# Minibinder mutations against a bacterial VRR-NUC domain-containing protein

An exposed leucine lay in the middle of the binding site on the target, a bacterial VRR-NUC domain-containing protein. Around it were the rest of its helix, the target's N-terminal loop and a second helix near the C-terminus. A 66-residue minibinder met this surface mainly through its helices 2 and 3.

Target sequence: MSVPIIPTEHQEQSLVIQYCNLRKIPIFHIPNGSYKSLTARIKSKKEGLKAGVPDLMIPVAKGNYHGLFIEMKRVKNSKVSVQQLKWIELLNKQGYKAIVCYGSSAAIKEIEEYIKEK

Starting binder: MQFTVEQFRAYVREVEELIRKGGRANIFRAQRIAIILNIDVFQHPELQRELGPVLERLFKALLAPQ

This is the structural model for those sequences.
Amino acid sequence: MSVPIIPTEHQEQSLVIQYCNLRKIPIFHIPNGSYKSLTARIKSKKEGLKAGVPDLMIPVAKGNYHGLFIEMKRVKNSKVSVQQLKWIELLNKQGYKAIVCYGSSAAIKEIEEYIKEK
Amino acid sequence: MQFTVEQFRAYVREVEELIRKGGRANIFRAQRIAIILNIDVFQHPELQRELGPVLERLFKALLAPQ
Repeated sequence: MSVPIIPTEHQEQSLVIQYCNLRKIPIFHIPNGSYKSLTARIKSKKEGLKAGVPDLMIPVAKGNYHGLFIEMKRVKNSKVSVQQLKWIELLNKQGYKAIVCYGSSAAIKEIEEYIKEK
Repeated sequence: MQFTVEQFRAYVREVEELIRKGGRANIFRAQRIAIILNIDVFQHPELQRELGPVLERLFKALLAPQ
């Protein structure tokens, strides 16, 4: 039996969501992608969709942090965009913890450490 | 669903064996398989229920000191 060598970003993110659901950790996905149709893209932008916003949010305050934002990346051949870096910097300055995670294993470890704080 | 129920259960058994063997390489492979299984059963509640305990064991293994 054989499985794909490198999971997609979507597949990695989906396992993170399942981890949080099983641990009863509140988490939600923040839409930040592009739709195929021009009409849908225009509507989404008008409704406030912003490129570069991190993919996941855990709205649980820990220590001095108001919550945790996670930008999900696949393990290899992925880049953090300038827009993503700008959002991460803004969120950290505002008292959120905002991090980049390469793969679901890294994300799960960071979430567990965050939730254990205090 | 990409896998048949029989194929799904065979993969579940492989994940469980890899977790039992332990070690970084085996746990990494178990994770890769589990990621695919997790997506494949999204619309199948009974198979999701079968996968849940296996995912919990995987998560514990991923978080354990190595």

However plausible they seem, the structures and binding effects described here were all computed, not measured. Each mutant was made from the working design, meaning the best binder so far, and compared with it.

## 1. L63Y

L63, on binder helix 3, rested against target Y19, I108, K109 and E112. By the model's reckoning, L63Y was a far weaker binder than the working design, so leucine stayed. The mutant could not be placed reliably on the target. Tyrosine may have been too bulky for this spot between the target's helices.

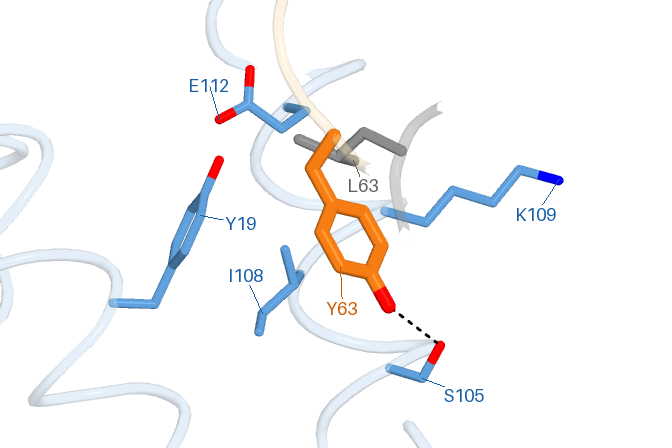
L63Y, with the old side chain in gray, the new one in orange, and target Y19, I108, K109 and E112 in blue. In every panel, a dashed line is a polar contact in that particular model; a bond that most other predictions lack is treated as absent in the text.

## 2. R32V

On binder helix 2, R32 touched target P7 and formed a salt bridge with E12. Once R32V was introduced, predicted binding became neither tighter nor weaker, and arginine was retained. Valine kept the P7 contact without the salt bridge, suggesting that the charge pair added little net benefit.

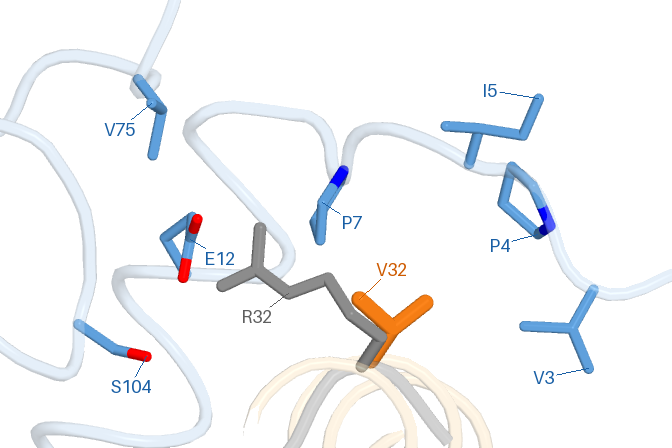
R32V with target I5, P7 and E12.

## 3. I39Y

I39, on binder helix 2, lay against target H10, Q11 and S14. The I39Y mutant's predicted affinity increased, and it became the working design. Tyrosine touched Q11 and S14, while binder R32 gained a hydrogen bond to the target's I5 backbone, binder N38 gained one to S14, and binder I35 reached E12. The benefit may have come from a better seating of the whole helix.

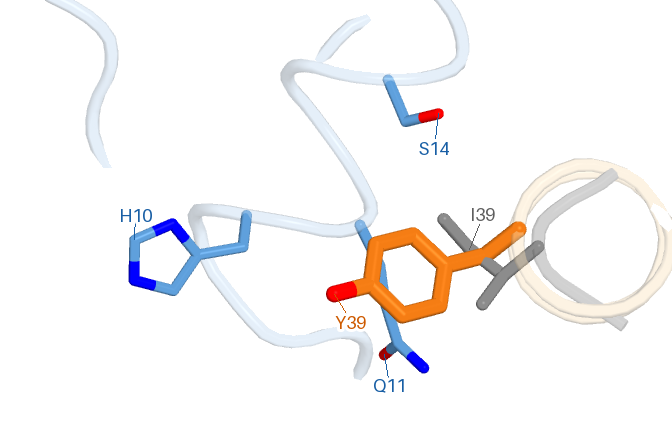
I39Y beside target H10, Q11 and S14.

## 4. I35R

I35, midway along binder helix 2, sat among target P7, Q11, E12 and the central leucine, L15. The I35R mutation seemed to hurt modelled binding badly and was dropped. No dependable bound structure emerged. A long, charged side chain was probably hard to accommodate where a compact, nonpolar one had fitted.

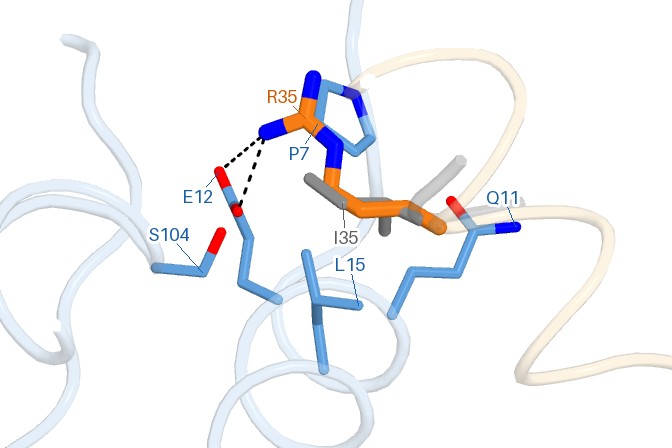
I35R among target P7, Q11, E12 and L15.

## 5. G52N

G52, on binder helix 3, only grazed target L22. G52N registered as a large predicted improvement on the working design and was carried forward. Asparagine hydrogen-bonded to target Q18 and leaned on L22, although some contacts with target S14 were lost and binder F59 left L22. The new side chain likely helped by engaging surface that glycine could not reach.

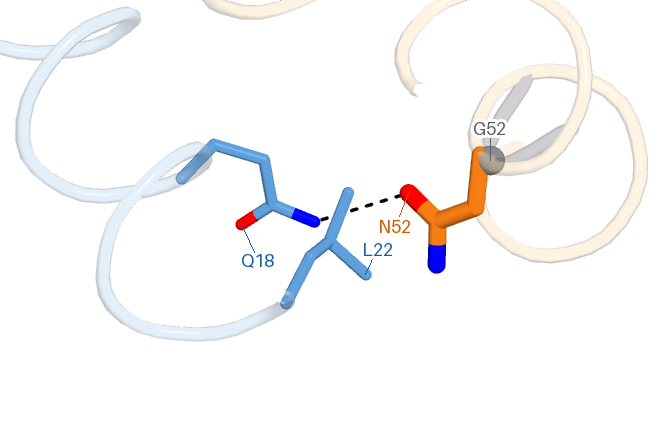
G52N facing target Q18 and L22.

## 6. L55M

In the working design, now I39Y+G52N, L55 on helix 3 touched target L15. L55M was predicted to be strongly affinity-lowering and was rejected. Methionine still touched L15, and the small shifts elsewhere did not explain the loss. Its more flexible side chain may have been costlier to hold in place.

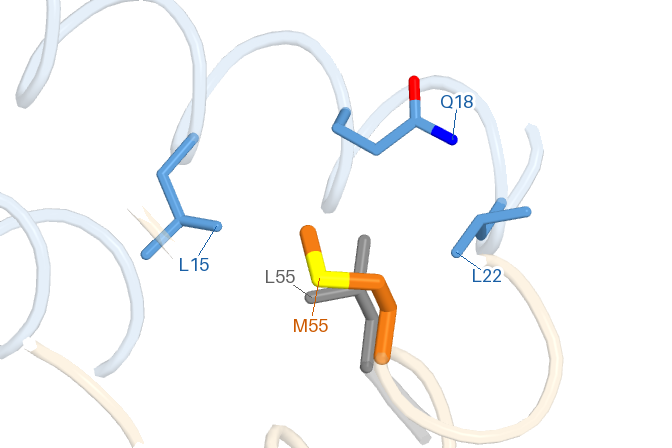
L55M with target L15, Q18 and L22.

## 7. Q48R

Q48, on binder helix 3, made only glancing contact with target Q18. By the model's reckoning, Q48R was about as good a binder as the working design, which stayed unchanged. Arginine settled against Q18, and binder N38 and Y39 regained contacts with target S14, but these additions apparently counted for little.

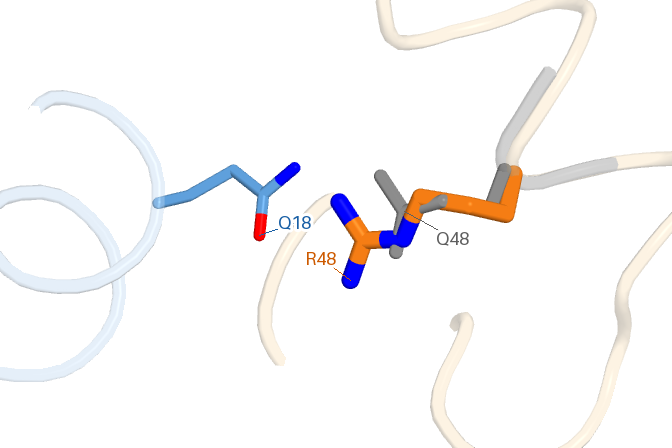
Q48R beside target Q18.

## 8. Q7E

Q7, on binder helix 1, had no lasting contact with the target. With Q7E introduced, the binder was expected to hold about as tightly as before, and glutamine stayed. Glutamate did not engage the target either, which probably left its charge with little influence.

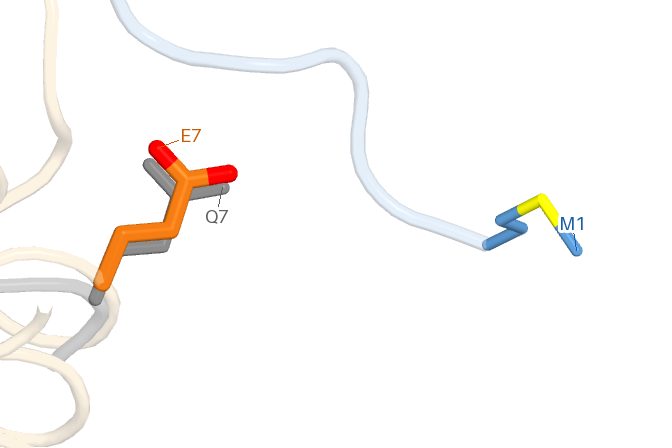
Q7E with target M1.

## 9. Q31Y

Q31, on binder helix 2, hydrogen-bonded to target S104. The Q31Y mutant's computed affinity decreased, and it was set aside. Tyrosine hydrogen-bonded to target E12, S104 and the S105 backbone and pressed against L15 and S105, yet binder I35 lost its hold on L15. The large ring may have made its contacts at the expense of a more valuable one.

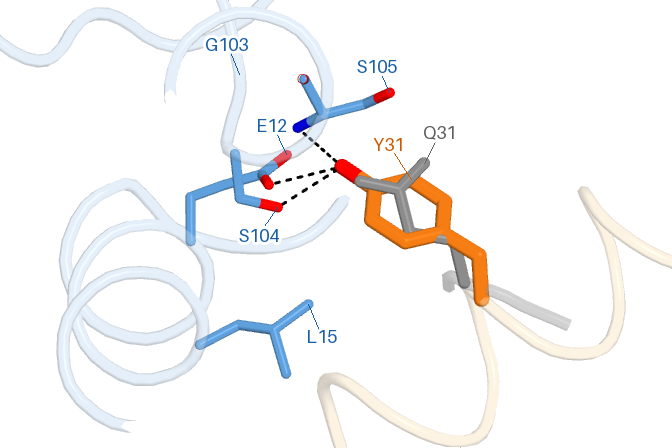
Q31Y among target E12, L15, S104 and S105.

## 10. E56Q

E56, on binder helix 3, just brushed target L22. The E56Q mutation seemed to do nothing for predicted binding and was not kept. Glutamine was equally peripheral, and hydrogen bonds gained elsewhere, to the target's M1 backbone and S14, brought no evident advantage. The negative charge appeared dispensable.

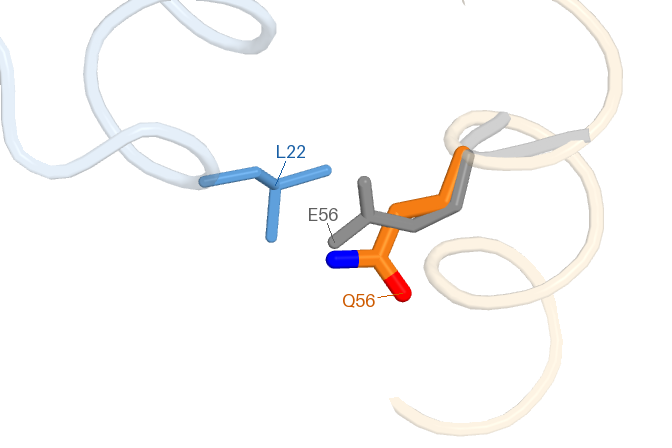
E56Q with target L22.

## 11. L63Y

L63Y was tried again, now on the I39Y+G52N background, where binder L63 still met target Y19, I108, K109 and E112. The prediction was a large regression from the working design, and leucine again stayed. Tyrosine retained I108 and K109 but lost Y19 and E112, consistent with a ring that could not settle into leucine's place.

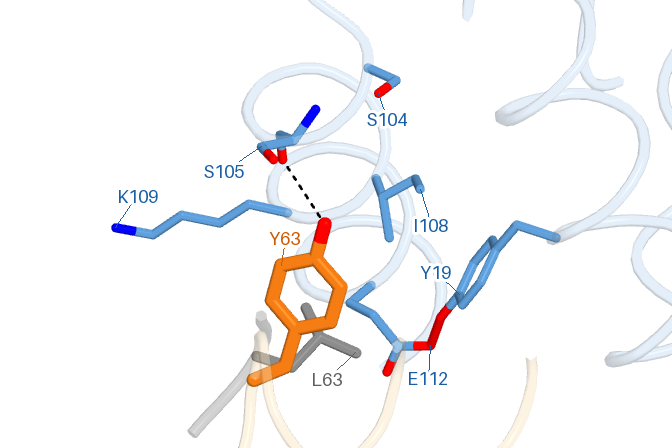
L63Y with target Y19, S105, I108, K109 and E112.

## 12. F59V

F59, on binder helix 3, spanned target L15, Y19 and I108. The model classed F59V as strongly affinity-lowering, so phenylalanine was retained. Valine no longer reached L15, binder N38 also lost L15, and binder L63 lost Y19. The smaller side chain probably left a gap in the hydrophobic centre of the interface.

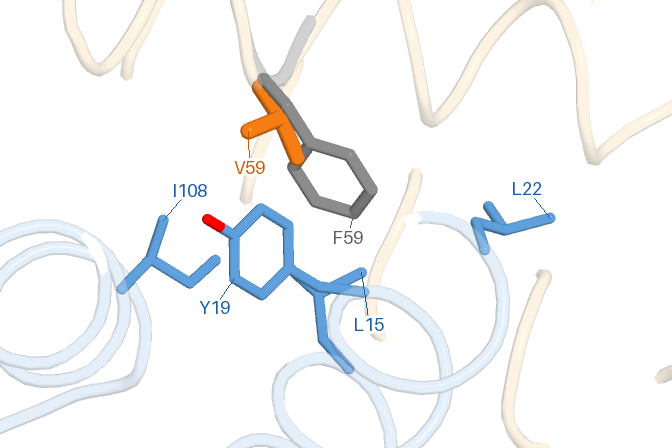
F59V facing target L15, Y19, L22 and I108.

## 13. F3L

F3, in the binder's N-terminal loop, scarcely reached target M1. By the model's reckoning, F3L bound about as well as the working design, and it was not adopted. Leucine made no persistent target contact, suggesting that the ring had contributed little.

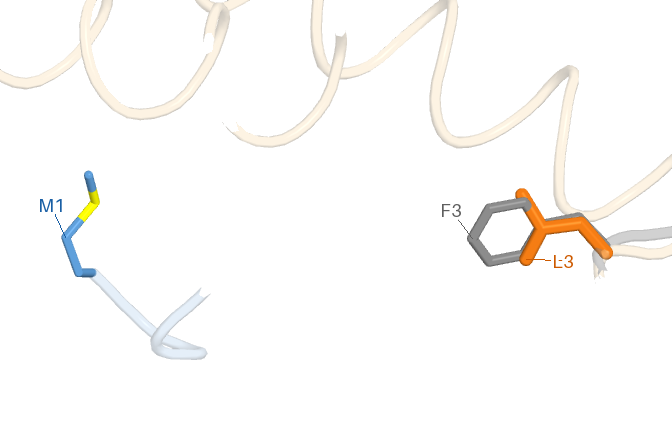
F3L with target M1.

## 14. R29F

R29, on binder helix 2, lightly brushed target I5. Once R29F was introduced, modelled binding became neither stronger nor weaker, and arginine stayed. Phenylalanine found no stable partner on the target, so its hydrophobic surface presumably went unused.

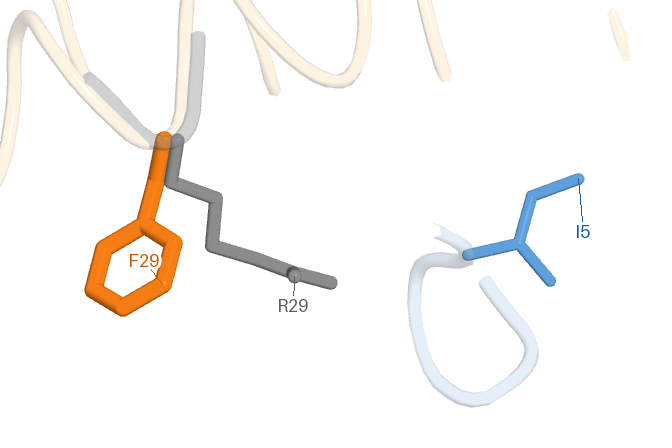
R29F with target I5.

## 15. Q31H

Binder Q31 still made its hydrogen bond to target S104. The Q31H mutant's predicted affinity increased, and the mutation joined the working design. Histidine preserved that bond and added packing against target S105, with no contacts lost elsewhere. Its smaller ring seemed to fit where tyrosine's had disturbed binder I35.

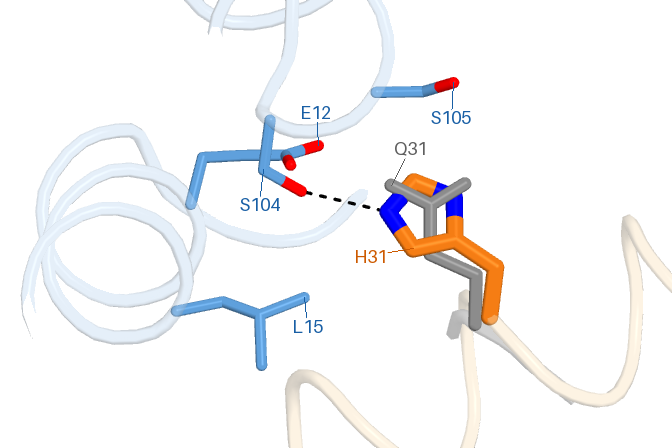
Q31H among target E12, L15, S104 and S105.

## 16. Y11F

Y11, on binder helix 1, rested on target M1. The Y11F mutation seemed to make no real difference to computed binding and was left out. Phenylalanine touched target M1 and V3, while binder L63 lost target Y19. The tyrosine hydroxyl was apparently unnecessary.

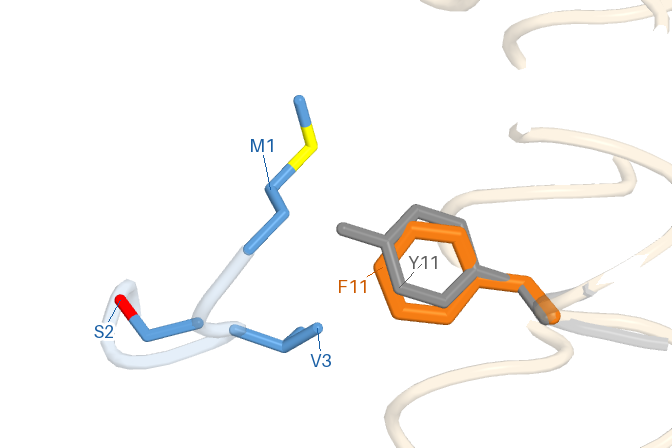
Y11F beside target M1, S2 and V3.

## 17. Q48S

Binder Q48 remained at the fringe of target Q18. Q48S registered as essentially no predicted change from the working design, which kept glutamine. Serine made no sustained target contact. Since arginine had also been neutral, this position probably mattered little.

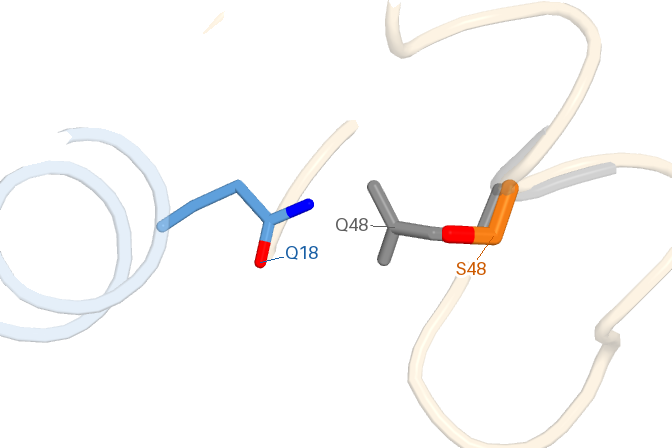
Q48S with target Q18.

## 18. I35Q

Binder I35 still nestled among target P7, Q11, E12 and L15. I35Q was predicted to be affinity-lowering and was discarded. Glutamine kept P7, E12 and L15, lost Q11 and added a hydrogen bond to target S104. As with arginine, though less severely, burying a polar group here likely cost more than it returned.

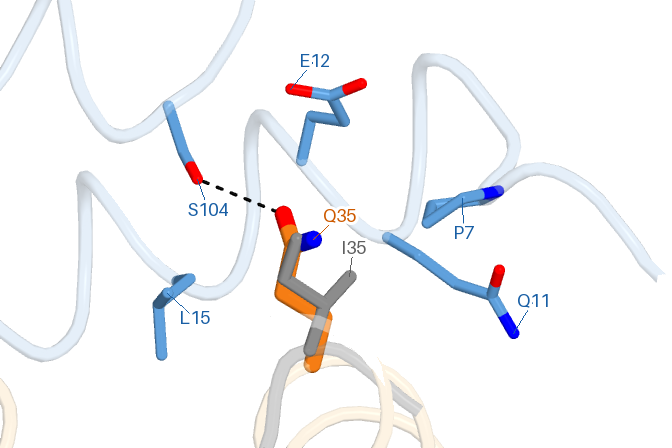
I35Q among target P7, Q11, E12, L15 and S104.

## What the target wanted from a binder

The best design overall was Q31H+I39Y+G52N. It was predicted to bind far better than the starting binder, and its interface was modelled with confidence.

Final binder: MQFTVEQFRAYVREVEELIRKGGRANIFRAHRIAIILNYDVFQHPELQRELNPVLERLFKALLAPQ

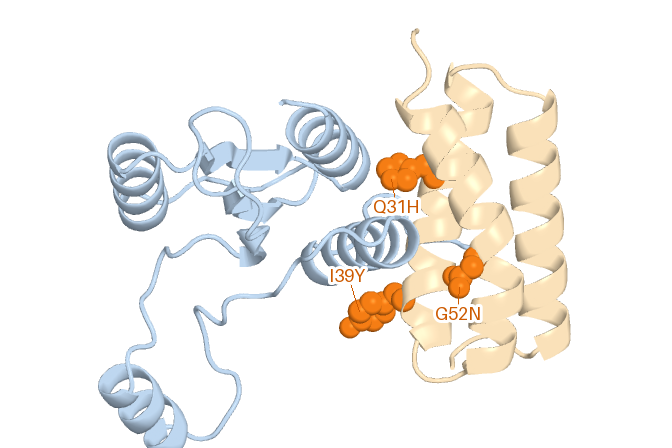
The final complex, with the target in pale blue, the binder in pale orange and the side chains of Q31H+I39Y+G52N as orange spheres.

The predictions favored a closely fitted nonpolar core: binder I35, L55 and F59 around target L15, with F59 and L63 covering target Y19 and I108. Around that core, they favored asparagine at binder position 52 to engage Q18 and L22, histidine at 31 against S104 and S105, and tyrosine at 39 beside H10 and Q11. Binder positions 3, 7, 11, 29, 32, 48 and 56 tolerated the mutations tried without gaining from them.

The predictions argued against polar or charged side chains at binder position 35, methionine at 55, a small side chain such as valine at 59, and tyrosine at 31 or 63. They favored added hydrogen bonds only where the packing around target L15 remained intact.